# Side-chain changes in a minibinder against a Marinobacter DUF192 protein

The target was a DUF192 domain-containing protein from Marinobacter, and the sequence used may represent a single domain of it.

Target sequence: MLLFETKYRKSTVESENGCRATVGIADTWIKRLHGFKKKGLSRSVEGVVIHPCSSIHTIGMKFDIDVYFLDQKLRVLRVYPSVGPYRCKSVPGARYVLEFKSGEVVFPFANIGENVRFT

Starting minibinder, 93 residues: LLEELPKIHEKAYNAKNAKEVKKAIKEFYEILEEVRKNPNDIEIMAWGEAVAEELVEKSLEYEEEDPELKKYAKELKEIADEFESQVDKLKAQ

Predicted structure:
């Protein structure tokens, strides 16, 4: 069942304070956009993680996202809440970006300086 | 432009060395003046910013392999700021 439905691998991300979410793993911008297009229908993913990534844009989006930039050790470097369409954010040294549709999960999912982990 | 800019962005994103970064920069510069001719198209301006920002990040990532990339990062940041300013103006309308 999972093999025929998904164009993404999935993972669980957990913050230090115990917040958990299911995310799709995106290795291209096309996969990122596709994942968010199915937000209301899928229910199988709550967000997207992009790797490698240090710059994102919201072109083609119809809603706000909460964006977490992570370093190579999965430490939160920067948090941008409620990023609207037609925006770009970049963080030098970031290697992962974790994105949630604003309001989809608790905010903040993780704080600057904390680590997240994927299982 | 709306076909070319996302393709250049993807090439920049996937670049794995200084040579590939410079190739993506060259492709962006080849269409840059055409991009600039569309200041009232928010999608084109936002894509211009997105491509420029991705190229800045990749230039800084691989600058140890090729010091010329430091010069490109500076130029591309100015271009990114140019397009960001125009997007801000369009969103304020």
């Amino acid at each position: 069942m999972l093999l025929f439905e998904t164009k993404y691998r999935k993972s669980t991300v957990e913050s230090e304070n115990g917040c958990r979410a299911t995310v799709g793993i995106a290795d291209t911008w096309i996969k990122r956009l596709h994942g968010f297009k199915k937000k209301g229908l899928s229910r199988s993913v709550e967000g997207v993680v992009i790797h490698p990534c240090s710059s994102i844009h919201t072109i083609g989006m119809k809603f706000d996202i909460d964006v977490y930039f992570l370093d190579q050790k999965l430490r939160v470097l920067r948090v941008y809440p409620s990023v609207g369409p037609y925006r770009c954010k970049s963080v030098p040294g970031a290697r992962y970006v974790l994105e949630f549709k604003s309001g989809e999960v608790v905010f903040p999912f993780a704080n600057i300086g904390e680590n997240v982990r994927f299982t | 432009l709306l076909e070319e800019l996302p393709k250049i962005h993807e090439k920049a994103y996937n670049a794995k060395n200084a040579k590939e970064v410079k190739k993506a920069i060259k492709e962006f510069y080849e269409i840059l003046e055409e991009v600039r001719k569309n200041p009232n198209d928010i999608e084109i301006m936002a894509w211009g910013e997105a491509v420029a920002e991705e190229l800045v990040e990749k230039s800084l990532e691989y600058e140890e392999e090729d010091p010329e990339l430091k010069k490109y990062a500076k130029e591309l940041k100015e271009i990114a700021d140019e397009f960001e300013s125009q997007v801000d103006k369009l969103k304020a309308q």

The target site comprised strands bearing S55, H57, C88 and S90, neighbouring loops bearing P52, I59 and P85 to R87, and a helix bearing W29. The binder began with helix 3 lying against the strands and loops, helix 1 against target W29, and helix 4 beside target R87.

All structures and outcomes described here were computed, not measured in an assay. Each variant was built from and compared with the reference, the best design up to that point.

## E49K/E53A

With E49K/E53A, the modelled interface deteriorated sharply. In binder helix 3, E49 had rested against target C88, while E53 had only grazed target S55 and S90. The variant could not be placed with confidence, so its contacts were unknown. Reversing one charge and removing another may have been unfavourable near target R87 and K89. The starting design remained the reference.

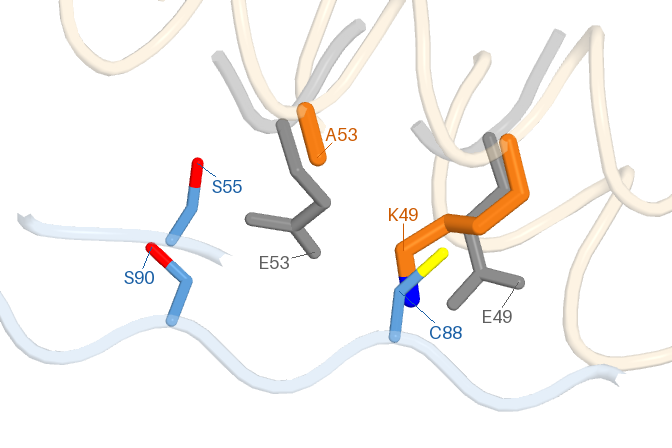
Binder changes E49K/E53A beside target S55, C88 and S90, with old side chains in gray, new ones in orange and target residues in blue. Dashes in these pictures mark polar contacts in a single prediction; some don't hold up in repeat predictions, and the text doesn't count them.

## Y13R/I42L

Y13R/I42L improved the modelled interface and became the reference. In binder helix 1, R13 lay against target W29 as tyrosine had, though without the hydrogen bond to the target P52 backbone. In helix 3, L42 preserved the contact with target Y86. Binder E57 gained packing on target P92, and binder H9 lost its hydrogen bond to W29. Arginine can interact favourably with a tryptophan ring, but these contacts did not clearly explain the gain.

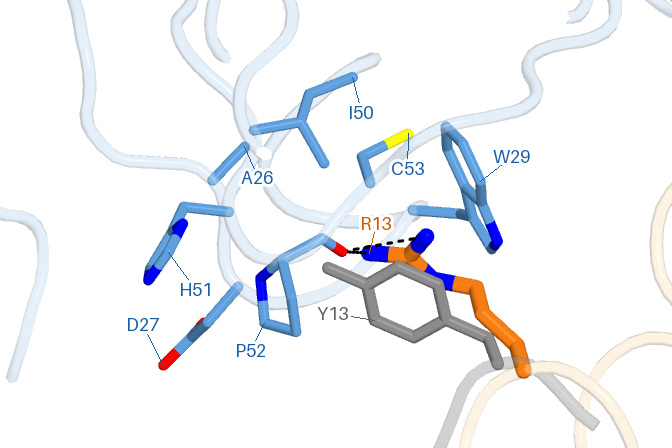
Binder change Y13R near target D27, W29, I50 and P52.

## E49D/E53Q

The modelled interface improved again with E49D/E53Q. The shorter binder D49 still met target C88. Binder E53 had by now formed a hydrogen bond to target S90, which Q53 retained while also packing against C88. A neutral amide may sit more comfortably than a carboxylate against this partly nonpolar strand, although neither change was tested alone. Both were carried forward.

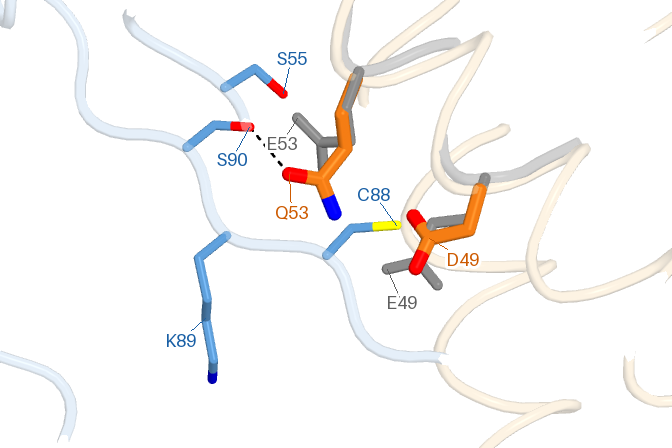
Binder changes E49D/E53Q with target S55, C88, K89 and S90.

## H9S/K91F

H9S/K91F caused a large deterioration of the modelled interface and was discarded. Binder H9 in helix 1 had lain against target H57. Binder K91 in helix 4 had packed along target R87, despite their like charges, and hydrogen-bonded to the target P85 backbone. No reliable pose emerged. Serine lacks the ring of histidine and phenylalanine is bulky and inflexible, so either could have disturbed the fit.

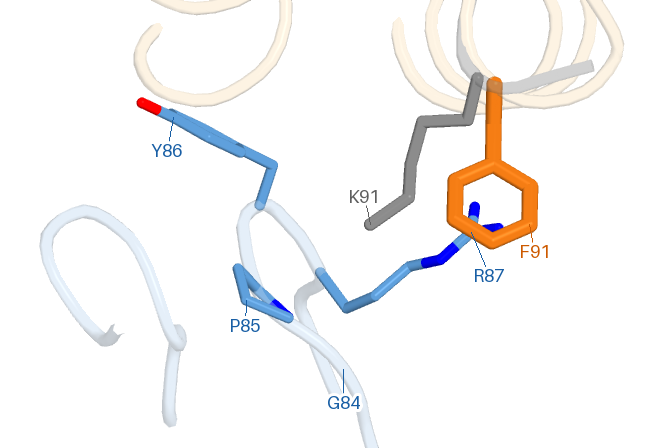
Binder change K91F, laid onto the reference pose, beside target P85, Y86 and R87.

## A50F/Q53D

Under A50F/Q53D, the modelled interface deteriorated severely, and the reference stood. Binder A50 had sat against target H57, with Q53 engaging target C88 and S90 a helical turn away. The variant's placement was too uncertain to assign contacts. A phenyl ring may not have fitted where a methyl group already touched the target, and aspartate may have been too short to replace glutamine.

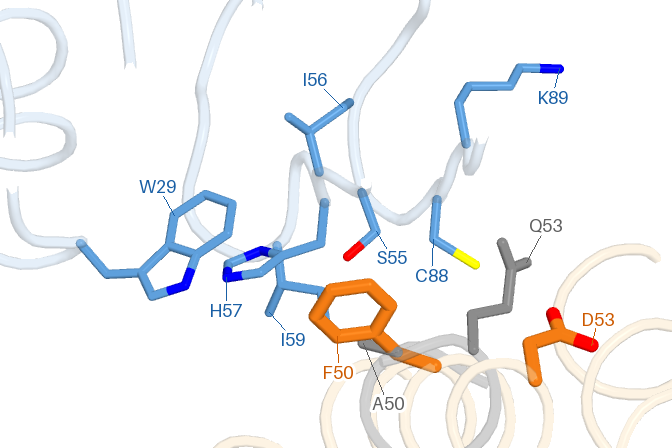
Binder changes A50F/Q53D near target S55, H57, I59 and C88.

## L42W/W47Y

L42W/W47Y made the modelled interface deteriorate greatly and was not kept. Binder L42 had contacted target Y86, and binder W47 had spanned target H57 and I59. The model settled on no dependable arrangement. Tryptophan could have crowded position 42, or the smaller tyrosine ring could have left the target surface at position 47 poorly covered.

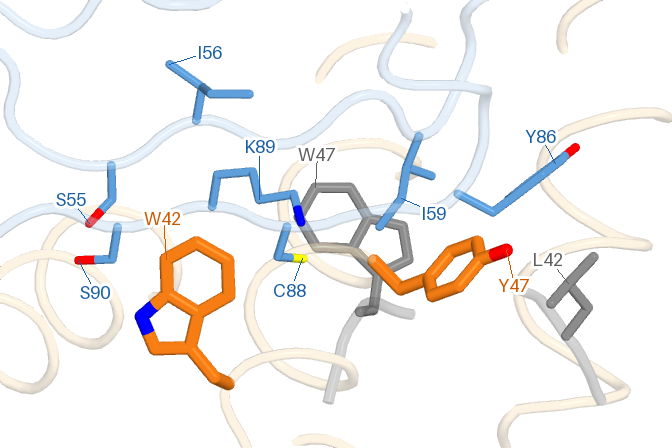
Binder changes L42W/W47Y with target S55, I59, Y86 and C88.

## D49N/E57M

D49N/E57M yielded an improved modelled interface and replaced the reference. Binder M57, in helix 3, gave up the glutamate's hydrogen bond to target S54 but kept its packing against target S54, S90 and P92. Binder N49 only brushed target C88, and binder E61 gained a salt bridge to target R95. Methionine plausibly suited the proline-containing patch by covering it without burying a charge, though the gain belonged to the pair of changes.

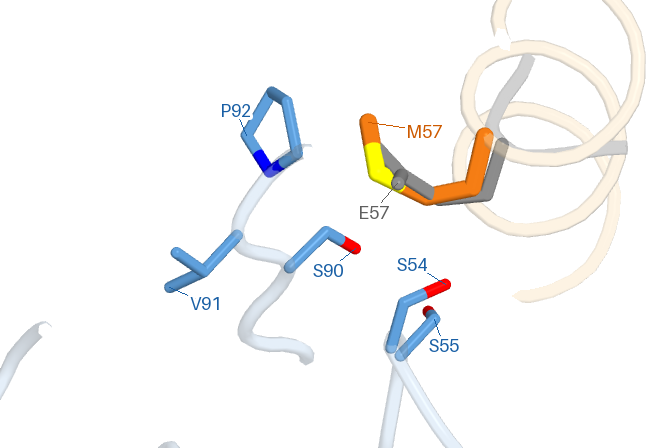
Binder change E57M beside target S54, S90, V91 and P92.

## L42I/M57N

After L42I/M57N, the modelled interface deteriorated, so the reference was retained. Binder I42 still met target Y86. Binder N57 hydrogen-bonded to target S54 but lost the methionine's packing on S54, S90 and P92. Binder H9 also left target H57, Q53 lost its bond to target S90, and E61 its salt bridge to target R95. The new hydrogen bond apparently did not offset these losses.

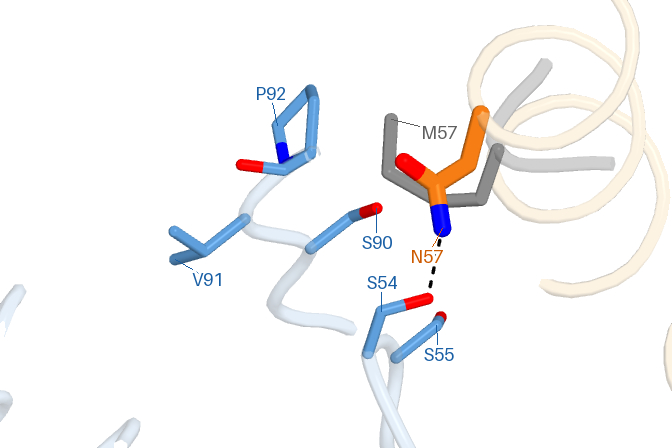
Binder change M57N with target S54, S55, S90 and P92.

## W47L/M57N

The modelled interface deteriorated markedly with W47L/M57N, which was set aside. Binder L47 reached target I59 but no longer H57. Binder N57 traded packing for hydrogen bonds to target S54, including its backbone, and S90, while binder Q53 merely rested against S90 instead of bonding to it. Binder H9 and E43 lost contact with target H57 and Y86, respectively. Since the decline exceeded that of L42I/M57N, losing the broad tryptophan ring probably added to the cost.

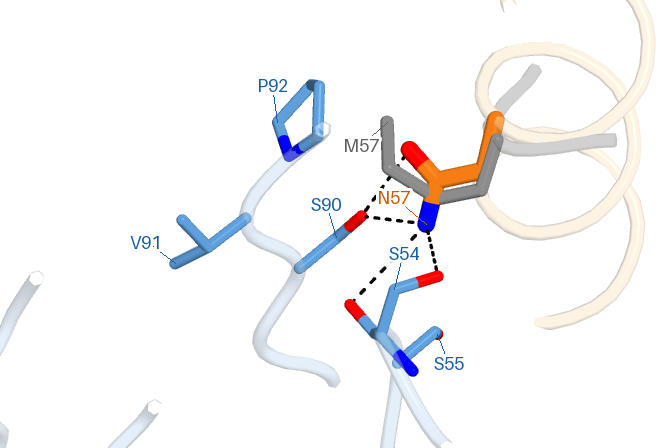
Binder change M57N near target S54, S90, V91 and P92.

## L42F/D88N

L42F/D88N led to a steep deterioration of the modelled interface and was dropped. Binder F42 remained against target Y86. In binder helix 4, N88 formed a hydrogen bond to target R87 where aspartate had made a salt bridge. Binder N49 gained packing on target C88 as Q53 lost it, and the bridge from binder E61 to target R95 disappeared. Neutralising D88 may have left R87 poorly compensated beside the positive binder K91, though the larger ring at 42 could also have contributed.

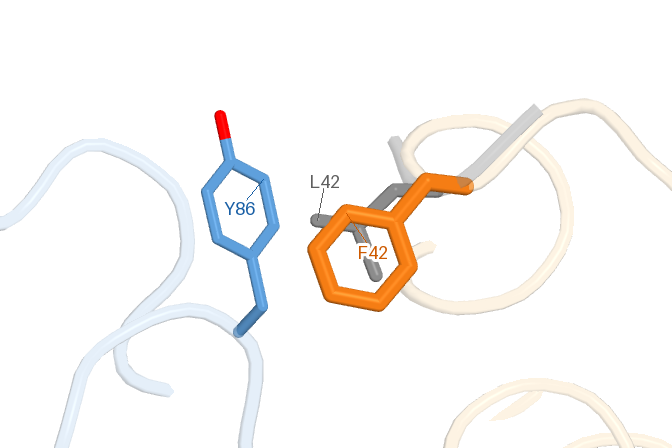
Binder change L42F beside target Y86.

## R13Y/L42I

Restoring the starting residues with R13Y/L42I left the modelled interface essentially unchanged, and the reference stayed. Binder R13 had by this stage acquired a hydrogen bond to the target P52 backbone. Y13 made that bond too, kept the packing on target W29 and reached target R32. Binder I42 still touched target Y86, although binder E43 no longer did, and binder H9 left target H57. The earlier advantage of R13 and L42 thus seemed to depend on the surrounding sequence.

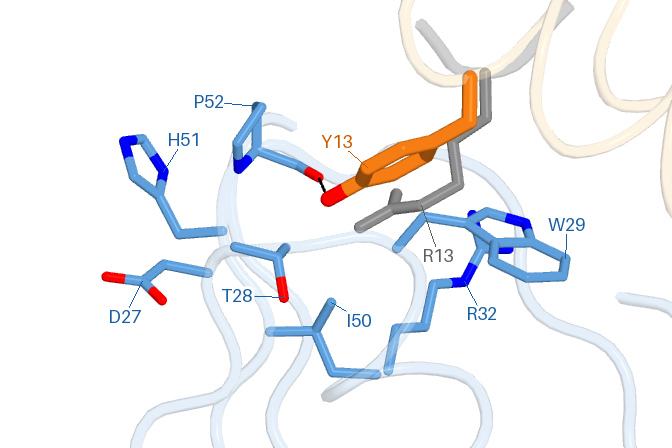
Binder change R13Y among target D27, W29, R32 and P52.

## Q53L/M57N

Q53L/M57N produced a deterioration in the modelled interface and was not adopted. Binder L53 kept contact with target C88 but could not hydrogen-bond to target S90. Binder N57 bonded to target S54 and S90, again without packing on P92. Binder N49 gained contact with C88 and binder E54 a hydrogen bond to target S55, while binder H9 and E61 lost their partners, target H57 and R95. Every variant containing N57 had declined, suggesting that coverage mattered more here than polar bonds, although M57N never appeared alone.

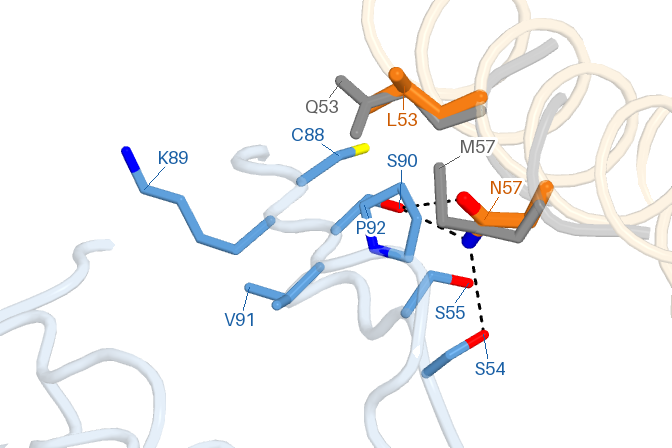
Binder changes Q53L/M57N with target S54, C88, S90 and P92.

## E54D/K91R

With E54D/K91R the modelled interface deteriorated, leaving the reference in place. Binder D54 in helix 3 skimmed target S55 just as glutamate had. Binder R91 reproduced the lysine's bond to the target P85 backbone and its like-charge packing against target R87. The salt bridge from binder E61 to target R95 was lost, but the local contacts offered no explanation for the decline.

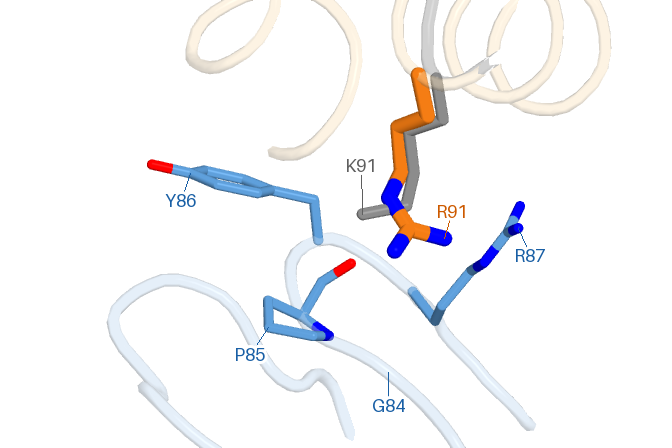
Binder change K91R beside target P85, Y86 and R87.

## M57K/E84R

For M57K/E84R, the deterioration of the modelled interface was large, and neither change was retained. Binder M57 had covered target S54, S90 and P92, whereas E84 in helix 4 had scarcely reached target C88. No trustworthy pose was obtained. Both changes added positive charge facing a region bearing target R87, K89 and R95, so repulsion was a possible cause, as was partial burial of the lysine.

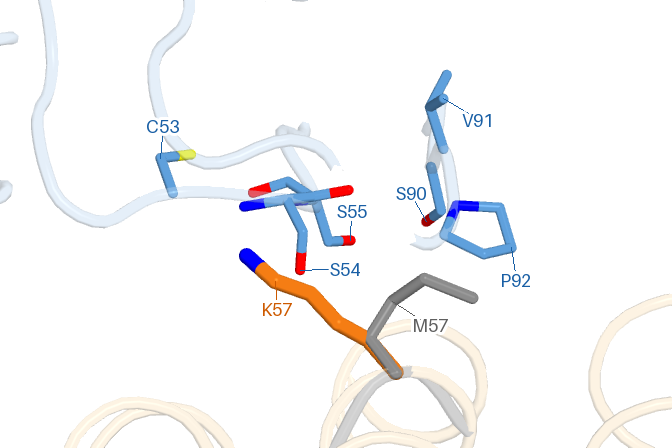
Binder change M57K, laid onto the reference pose, near target S54, S90 and P92.

## E43D/L60S

E43D/L60S made little difference to the modelled interface, and the reference was kept. In binder helix 3, D43 hydrogen-bonded to target Y86 where glutamate had packed against it, and S60 gave up the leucine's contact with target P92. Binder H9 and E61 lost their contacts with target H57 and R95. Either these interactions contributed little or the new hydrogen bond compensated for them.

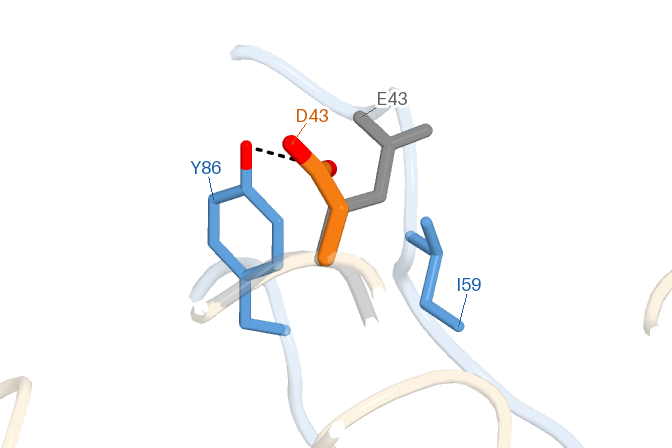
Binder change E43D with target I59 and Y86.

## E54L/K91L

The modelled interface held steady under E54L/K91L, which did not displace the reference. Binder L54, like the glutamate, stayed at the fringe of target S55. Binder L91 lost the bond to the target P85 backbone but packed against target Y86 and R87, while binder E43 left Y86. Added packing and relief of the like-charge pairing may have balanced the lost bond.

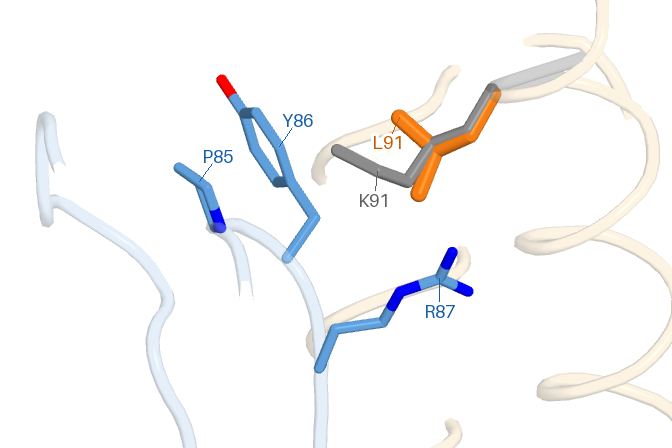
Binder change K91L against target P85, Y86 and R87.

## L60V/E61K

Following L60V/E61K, the modelled interface was about the same, and the changes were not carried forward. Binder V60 made no persistent contact in place of the leucine's packing on target P92, and binder K61 none in place of the salt bridge to target R95. Binder H9 again left target H57. This end of helix 3 therefore appeared peripheral, and the missing salt bridge was unlikely by itself to explain earlier declines.

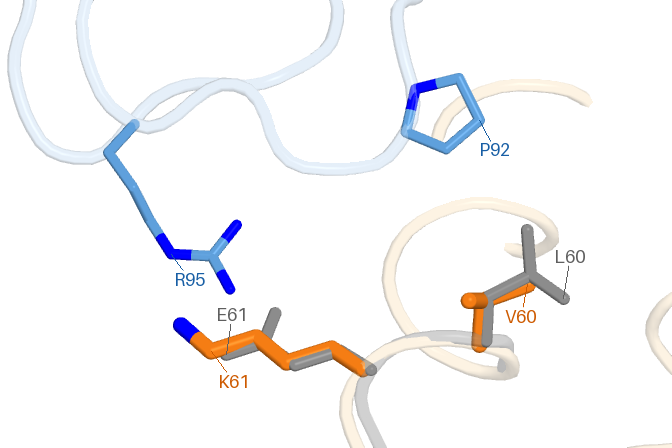
Binder changes L60V/E61K near target P92 and R95.

## The final design

The best design was the reference established by D49N/E57M, carrying Y13R/I42L/E49N/E53Q/E57M relative to the start. Its modelled interface was greatly improved over the starting one and was predicted with confidence.

Final sequence: LLEELPKIHEKARNAKNAKEVKKAIKEFYEILEEVRKNPNDLEIMAWGNAVAQELVMKSLEYEEEDPELKKYAKELKEIADEFESQVDKLKAQ

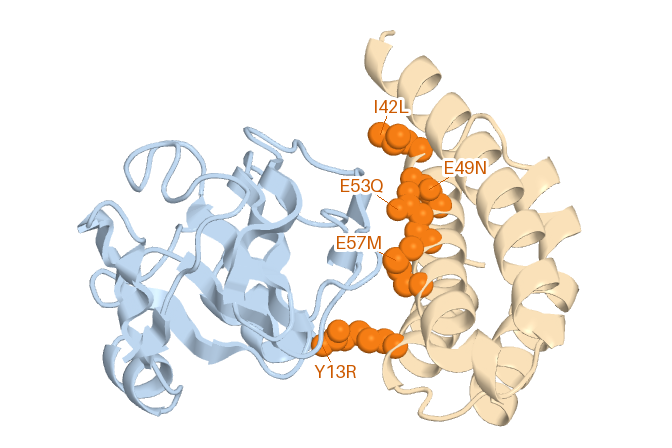
The whole final complex, with the target in pale blue, the binder in pale orange and side chains that differ from the start as orange spheres.

## What the predictions favoured at this site

Because changes came in pairs, preferences at single positions remained inferences. The predictions favoured a closely fitting binder helix 3: an aliphatic residue at 42 against target Y86, the small A46 against target I59 and Y86, tryptophan at 47 across target H57 and I59, and alanine at 50 against H57. Further along, they favoured glutamine at 53, packing on target C88 while hydrogen-bonding to S90, and methionine at 57, covering target S54, S90 and P92.

On the flanks, the favoured design paired binder D88 with target R87 and placed binder H9 against target W29 and H57, although the H57 contact could lapse without evident cost. Arginine or tyrosine at binder position 13 could engage W29, and leucine could stand in for binder K91. Binder positions 43, 54, 60 and 61 tolerated some substitution.

The predictions disfavoured variants with aromatic bulk at binder positions 42 or 50, a smaller residue at 47, asparagine at 57, a neutralised D88, or new positive charge at 49, 57 or 84. Across the central strands, well-fitted, uncharged side chains generally fared better than added hydrogen bonds gained at the expense of packing.